# Mutational analysis of a nanobody designed against HypA/HybF

The target was the hydrogenase nickel incorporation protein HypA/HybF from Lachnospira.

Target sequence: MHEMSYCVRIVDEAIKAAVDNDIKEVSGVYVEVGEMTACVNELLLKAFSKAKLNTCLENATLHLTNQEVIAFCEDCQKEFKPSRENNYSCPICKGIHSHIVKGRDCVILRIEGE

Starting nanobody: QVQLQESGGGSVQPGGSLTLSCAASGYSFSYYAMGWFRQAPGKENEGVAAINNRGTSTTYADSVKGRFTISRDNAKDTVYLRMNSLKPEDTAIYYCASYYTPTLQPGRALYWGQGTQVTVSS

The two are predicted to dock like this:
Amino acid sequence: MHEMSYCVRIVDEAIKAAVDNDIKEVSGVYVEVGEMTACVNELLLKAFSKAKLNTCLENATLHLTNQEVIAFCEDCQKEFKPSRENNYSCPICKGIHSHIVKGRDCVILRIEGE
Amino acid sequence: QVQLQESGGGSVQPGGSLTLSCAASGYSFSYYAMGWFRQAPGKENEGVAAINNRGTSTTYADSVKGRFTISRDNAKDTVYLRMNSLKPEDTAIYYCASYYTPTLQPGRALYWGQGTQVTVSS
């Protein structure tokens, strides 16, 4: 169910992108899976196989890559990987003025098709 | 590693013309929609023009419609912005960006260029 919700959104977004790019039949959808989603790749693939039916994605392959969480320190203007070991703080200034820039969500990277 | 490199910026008089280029490398450029964005001092990043991955559809901000033309050459992995009838209000740093679908909204850009300065002054 968790993975199905992401897949329904991915399919809806991919259909719109196919129209916007004049693609009539999608052959591939490339997705970056953020660590914070806690999605299991195998379950995403299974959910996609069901969600794509009766759409322009019906024959499409879902390609997944994983993306760790990356934060940006407002004070140092640098990216870092927050971890339990660094108390989720900037490794340079030890500050907490930061925000997440990668790894929060599932993001479509590209679509392919004819 | 994906890289987007803008060029062609500079200084011109009002009414002048410039053409910006954005050369892409490190990915399959023809699978991506492209856009041009600009940021003037003290202002937020705004969409200027967007083009779909096949070059069959374009979109422009109202402020540049009729003066600017976005185009792309997928054989050269390059997107262009031809700017005519330039005004002082067009002064900004111009960035190219890549996405999976064309948009004038900066929020979902996958890759950004470094930016090129355009200055329009008498």
């Amino acid at each position: 169910m968790h993975e199905m919700s992401y897949c329904v959104r991915i399919v809806d977004e991919a259909i719109k992108a196919a129209v916007d790019n004049d693609i009539k039949e999608v052959s591939g959808v490339y997705v970056e899976v953020g660590e914070m989603t806690a999605c299991v790749n195998e379950l995403l693939l299974k959910a996609f196989s069901k969600a794509k039916l009766n759409t322009c994605l019906e024959n499409a392959t879902l390609h997944l890559t994983n993306q760790e969480v990356i934060a940006f320190c407002e004070d140092c203007q640098k990216e870092f990987k927050p971890s339990r070991e660094n108390n989720y703080s900037c490794p340079i200034c030890k500050g907490i003025h930061s925000h997440i820039v990668k790894g929060r969500d599932c993001v479509i990277l590209r679509i392919e098709g004819e | 590693q994906v890289q987007l490199q803008e060029s062609g910026g500079g200084s011109v008089q009002p009414g002048g013309s410039l053409t910006l280029s954005c050369a892409a490398s490190g990915y399959s450029f023809s699978y991506y929609a492209m856009g041009w964005f600009r940021q003037a001092p003290g202002k937020e990043n705004e969409g200027v023009a967007a083009i779909n991955n096949r070059g069959t559809s374009t979109t422009y901000a109202d402020s540049v419609k009729g003066r600017f033309t976005i185009s792309r050459d997928n054989a050269k992995d390059t997107v262009y912005l031809r700017m005519n009838s330039l005004k002082p209000e067009d002064t900004a740093i111009y960035y190219c960006a890549s996405y999976y679908t064309p948009t004038l909204q900066p929020g979902r850009a996958l890759y950004w260029g470094q930016g090129t300065q355009v200055t329009v002054s008498s």

The site on the target comprised a helix face (E13, K16, A17, D20, N21), the following loop (D22, I23) and a strand running from V107 to E114. All structures and outcomes here were computed, and none was tested experimentally. Each variant was built on the best binder so far, called the incumbent, and compared with it.

## 1. Y100->Q

Y100 in CDR3 packed against target A17 and I108, and its backbone hydrogen-bonded to target N21. Y100->Q likely disfavored complex formation. No reliable pose emerged, suggesting that a polar amide suited this nonpolar patch poorly.

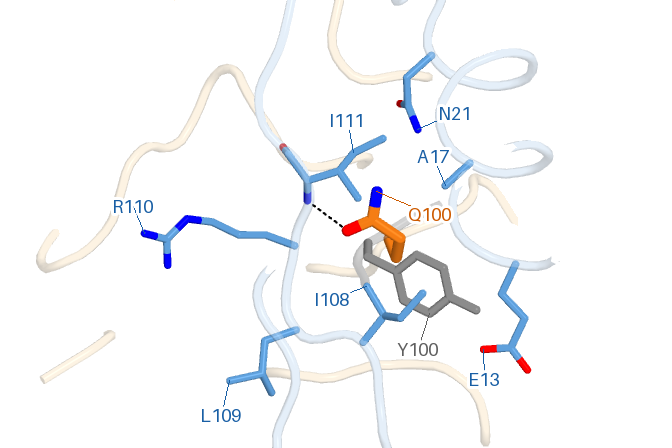
Y100->Q, with the old side chain gray, the new one orange and target residues, including A17, N21 and I108, blue. These views use one predicted model apiece and draw its polar contacts as dashes; the discussion ignores those that don't recur across predictions.

## 2. N53->D

N53 in CDR2 lay against target N21 and bonded to it through the backbone. What N53->D produced was weaker predicted binding. The binder could not be placed confidently, perhaps because target D20 and D22 repelled the added negative charge.

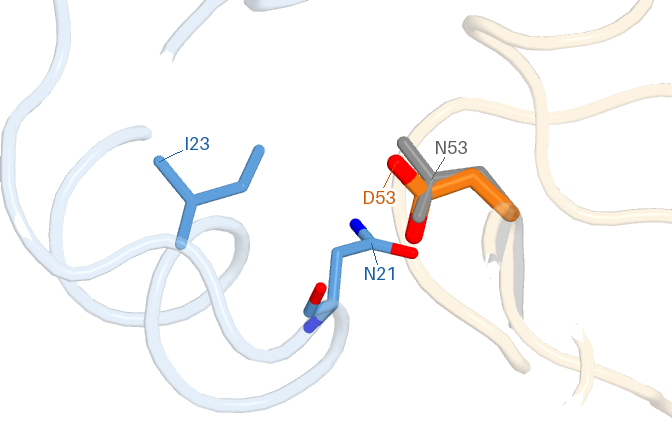
N53->D, overlaid on the incumbent's pose, with target N21 and I23.

## 3. Y32->N

Y32 in CDR1 rested against target R110. The binder bearing Y32->N was predicted to stick better than the incumbent and replaced it. N32 only grazed target L109 and R110, so its contacts did not readily explain the gain.

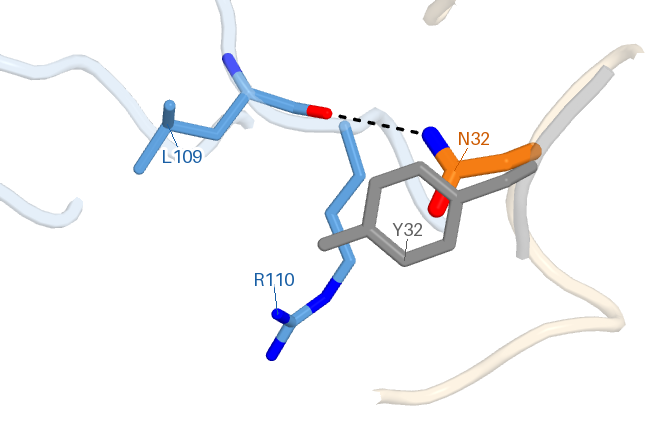
Y32->N beside target L109 and R110.

## 4. Y31->W

Y31 in CDR1 contacted target R110 and E112. The Y31->W variant was expected to gain affinity and was carried forward. W31 kept both contacts and reached target G113, while binder S28 newly met target R110. The larger ring probably covered more of the strand.

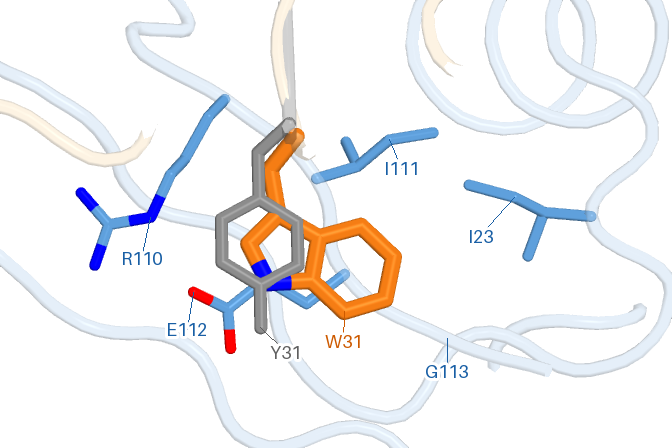
Y31->W with target I23 and R110 through G113.

## 5. R54->N

R54 in CDR2 hydrogen-bonded to the backbone of target D22 and G113 and packed against target D22, I23 and E114. Modelling of R54->N indicated severely impaired binding. No dependable pose remained, and asparagine was probably too short to bridge loop and strand.

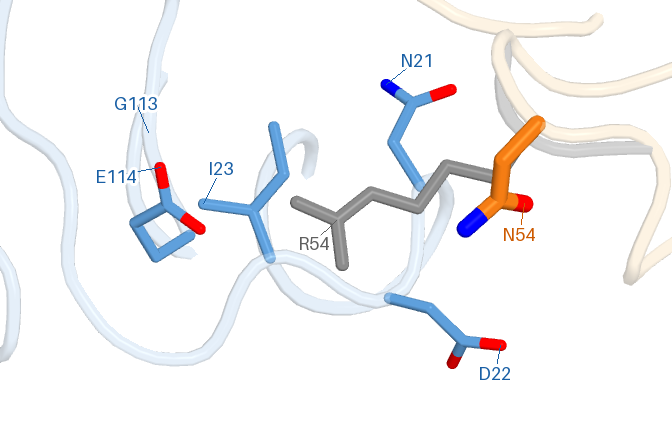
R54->N, overlaid on the incumbent's pose, with target D22, I23, G113 and E114.

## 6. W31->H

Binder W31 covered target R110, E112 and G113. With W31->H, the modelled binder appeared to bind far less tightly. Its placement was uncertain. Histidine, smaller and more polar than tryptophan or tyrosine, may have offered too little packing surface.

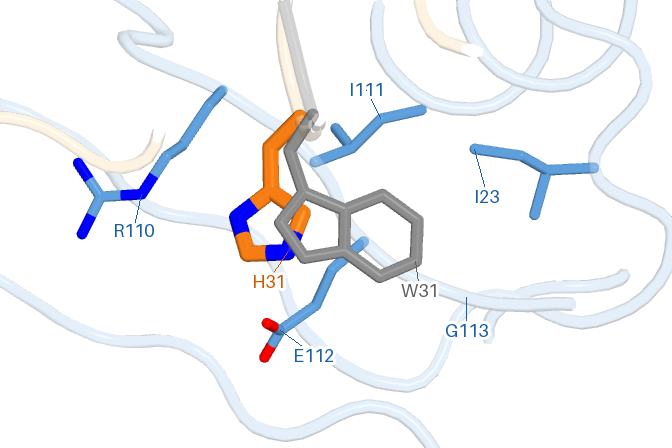
W31->H with target I23 and R110 through G113.

## 7. Y100->G

Binder Y100 still touched target A17 and I108, with its backbone bonded to target N21. Y100->G likely disfavored complex formation, and by a wide margin. The model settled on no convincing pose. Glycine removed the side chain available for packing and may also have loosened CDR3.

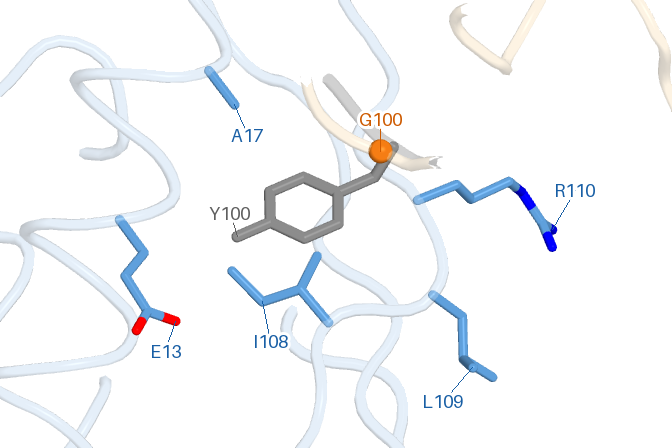
Y100->G, overlaid on the incumbent's pose, with target A17, I108 and L109.

## 8. Y100->V

This mutation replaced the same tyrosine over target A17 and I108. Y100->V produced tighter computed binding and joined Y32->N + Y31->W in the incumbent. V100 kept the backbone bond to target N21 and packed against target I108 and L109. Binder T101 left target A17 and traded its hydrogen bond to target D20 for packing. Taken with glutamine and glycine, this suggested that the position needed a nonpolar side chain, though not an aromatic one.

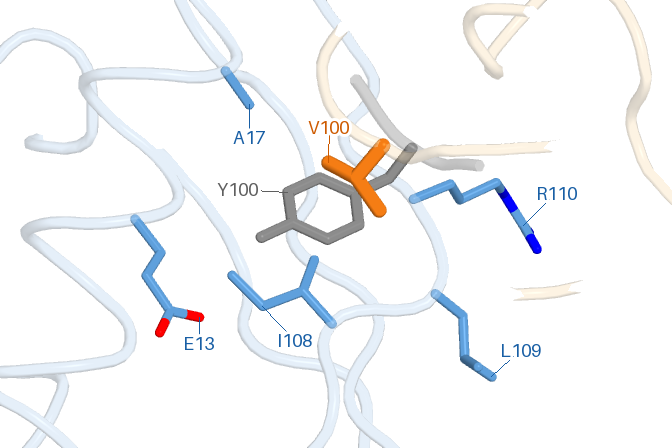
Y100->V with target A17, I108 and L109.

## 9. S28->G

S28 in CDR1 sat against target R110. The binder bearing S28->G was predicted to stick far worse than the incumbent. G28 made no lasting contact, and binder W31 lost a contact it had by then acquired with target I23. Serine may have helped hold CDR1 in position.

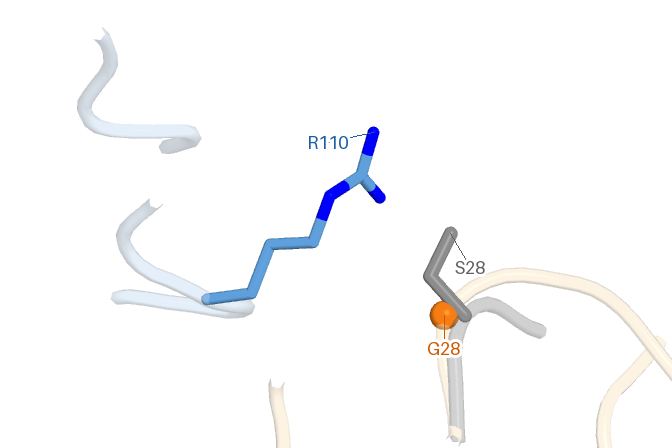
S28->G beside target R110.

## 10. S28->K

Lysine replaced the serine that touched target R110. The S28->K variant was expected to lose much of its affinity. K28 found no stable partner, binder W31 lost target I23 and G113, and binder R54 lost its bond to G113. Added length or repulsion from target R110 could have displaced the loop.

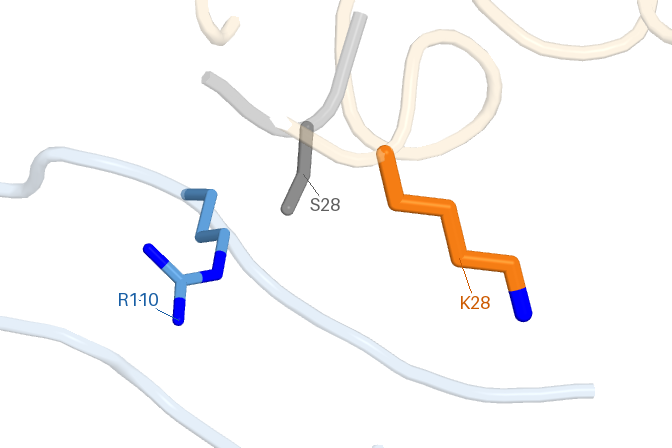
S28->K beside target R110.

## 11. S28->N

Here a neutral amide replaced the serine against target R110. Model output for S28->N showed greatly impaired binding. N28 did not engage the target consistently, and binder W31 lost target I23, E112 and G113. Since all three substitutions disturbed W31, serine's particular fit probably mattered more than charge alone.

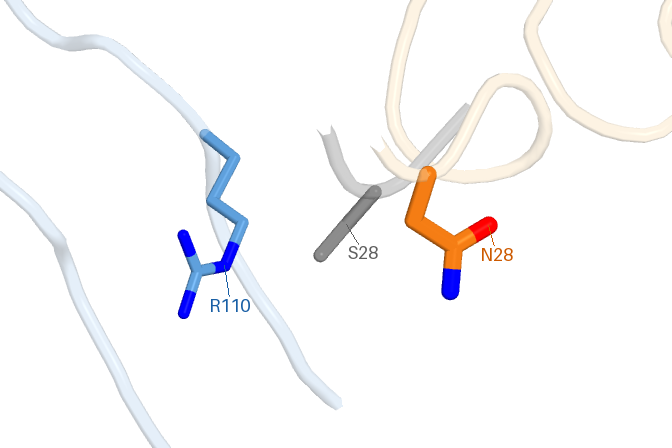
S28->N beside target R110.

## 12. R54->L

Binder R54 linked the backbones of target D22 and G113 while lying against D22 and I23. With R54->L, the binder appeared in the model to bind far less tightly. No trustworthy pose was found. Leucine's side chain cannot donate hydrogen bonds and, like asparagine's, probably lacked the necessary reach.

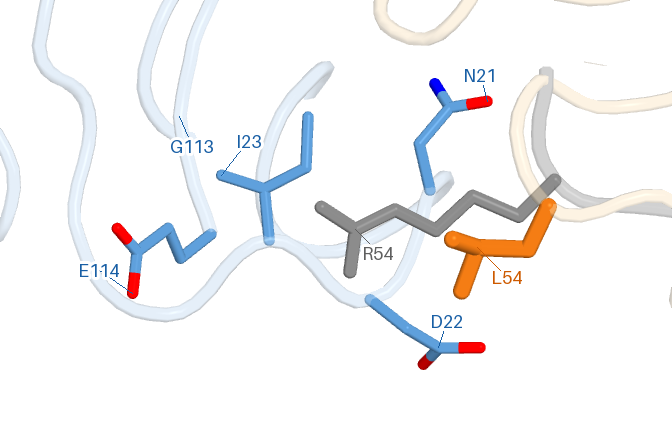
R54->L with target D22, I23, G113 and E114.

## 13. R108->W

Binder R108 in CDR3 only brushed target E13. R108->W likely disfavored complex formation strongly. W108 made no persistent contact, and binder S28 lost target R110. So faint an original contact did not explain the size of the loss, though attraction to E13 or loop shape may have contributed.

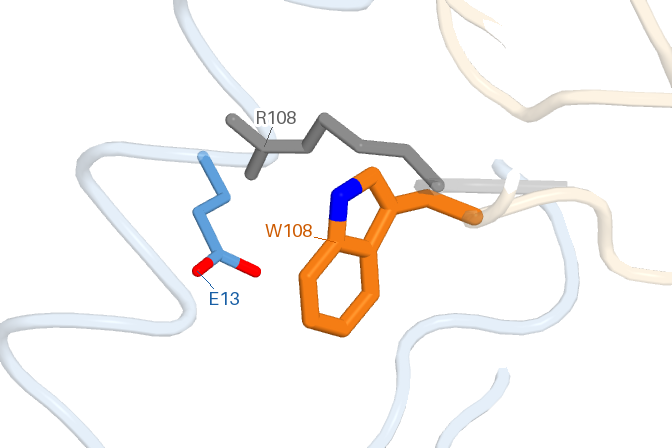
Binder mutation R108->W beside target E13.

## 14. N52->K

N52 in CDR2 hydrogen-bonded to the backbone of target D20 and touched target N21. What N52->K produced was much weaker predicted binding. K52 kept the backbone bond and added a salt bridge to target D22. However, binder N53 lost its bond to target N21, and binder R54 lost its packing against target D22 and I23. The longer side chain apparently cost its neighbors more than the salt bridge returned.

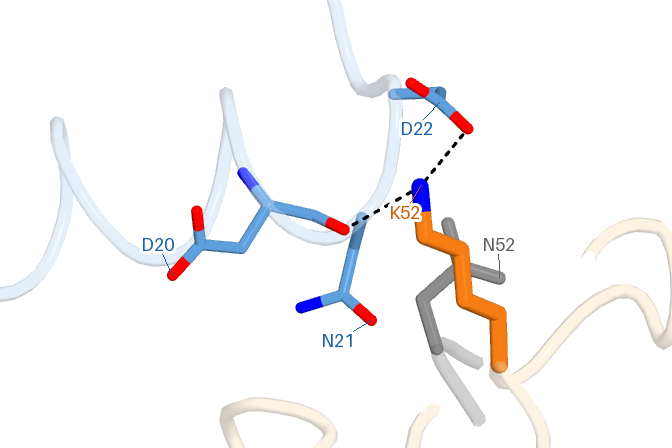
N52->K with target D20, N21 and D22.

## 15. N52->D

Aspartate replaced the similarly sized asparagine that met target D20 and N21. The binder bearing N52->D was computed to stick far worse than the incumbent. Its pose was unresolved, plausibly because a carboxylate could not donate the hydrogen bond and faced the acidic target residues D20 and D22.

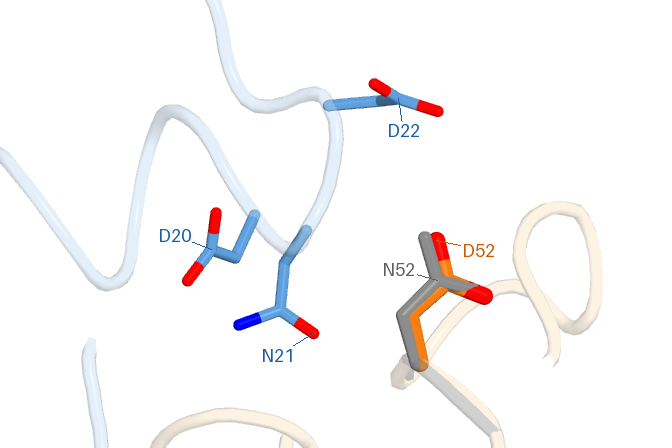
N52->D, overlaid on the incumbent's pose, with target D20, N21 and D22.

## 16. N53->H

Binder N53 held target N21 through packing and a backbone hydrogen bond. The N53->H variant was expected to lose affinity sharply. H53 touched target N21 and I23 but lacked the bond. Binder S28 lost target R110, and binder R54 no longer packed against target D22 and I23. The ring may have crowded a closely fitted loop.

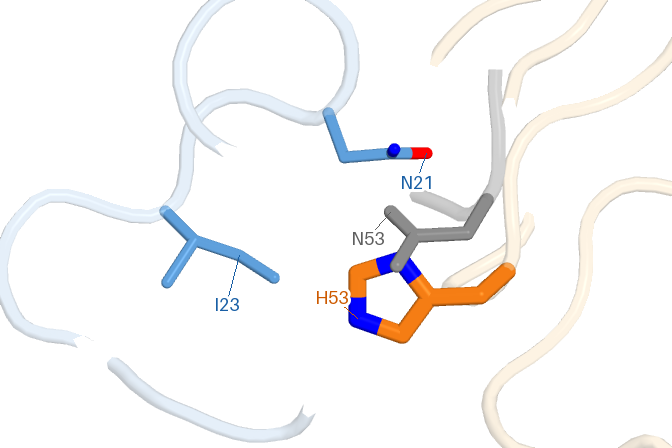
N53->H with target N21 and I23.

## 17. T101->W

T101 in CDR3 leaned on target D20. The model's result for T101->W was heavily impaired binding. It yielded no credible pose, suggesting too little room for an indole against the helix.

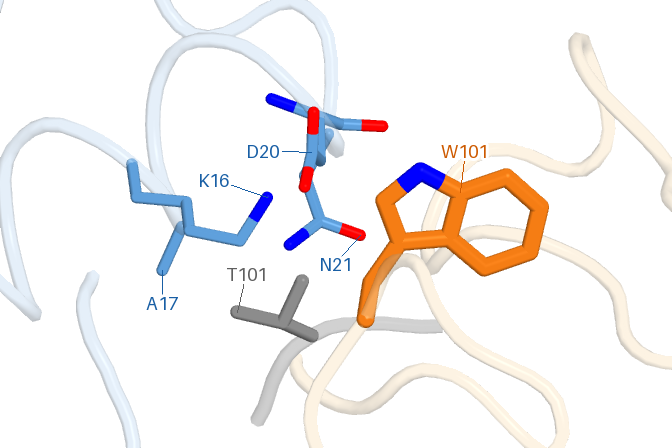
T101->W, overlaid on the incumbent's pose, with target K16, A17, D20 and N21.

## Final design and target preferences

The best design was variant 8, carrying Y31->W + Y32->N + Y100->V. Its predicted binding was far better than that of the starting nanobody, and its interface was modelled with moderate confidence.

Final sequence: QVQLQESGGGSVQPGGSLTLSCAASGYSFSWNAMGWFRQAPGKENEGVAAINNRGTSTTYADSVKGRFTISRDNAKDTVYLRMNSLKPEDTAIYYCASYVTPTLQPGRALYWGQGTQVTVSS

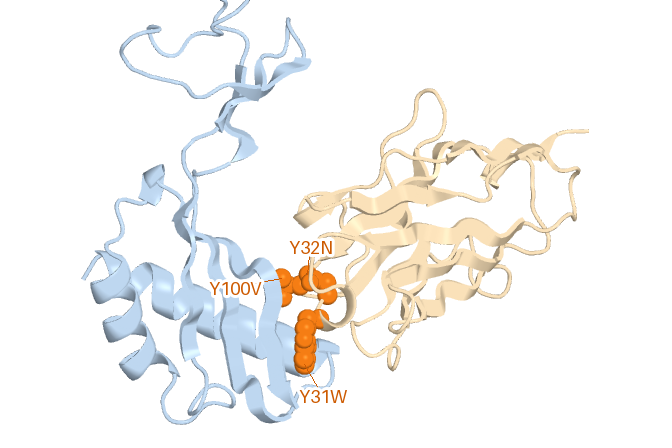
The final complex, with the target pale blue, the binder pale orange and the mutated side chains as orange spheres.

Along the target strand, the predictions favored a large aromatic at binder position 31, covering target I23, R110, E112 and G113. They also favored serine at binder position 28 and asparagine at 32, which in the final model hydrogen-bonded to the backbone of target L109. In CDR3 they favored a compact nonpolar residue at 100, against target I108 and L109, and threonine over a bulky ring at 101.

Around target D20 through I23, they favored the original CDR2 network: small neutral amides at 52 and 53, and a long hydrogen-bond donor, arginine, at 54. Binder T56, P102 and L110 contacted target D22, D20 and L109, respectively, but were not varied.

The predictions argued against acidic or larger residues at binder positions 52 and 53, shorter ones at 54, histidine at 31, glycine or glutamine at 100, tryptophan at 101 or 108, and every replacement tried at 28. Even a new salt bridge was disfavored when it came at the expense of neighboring contacts.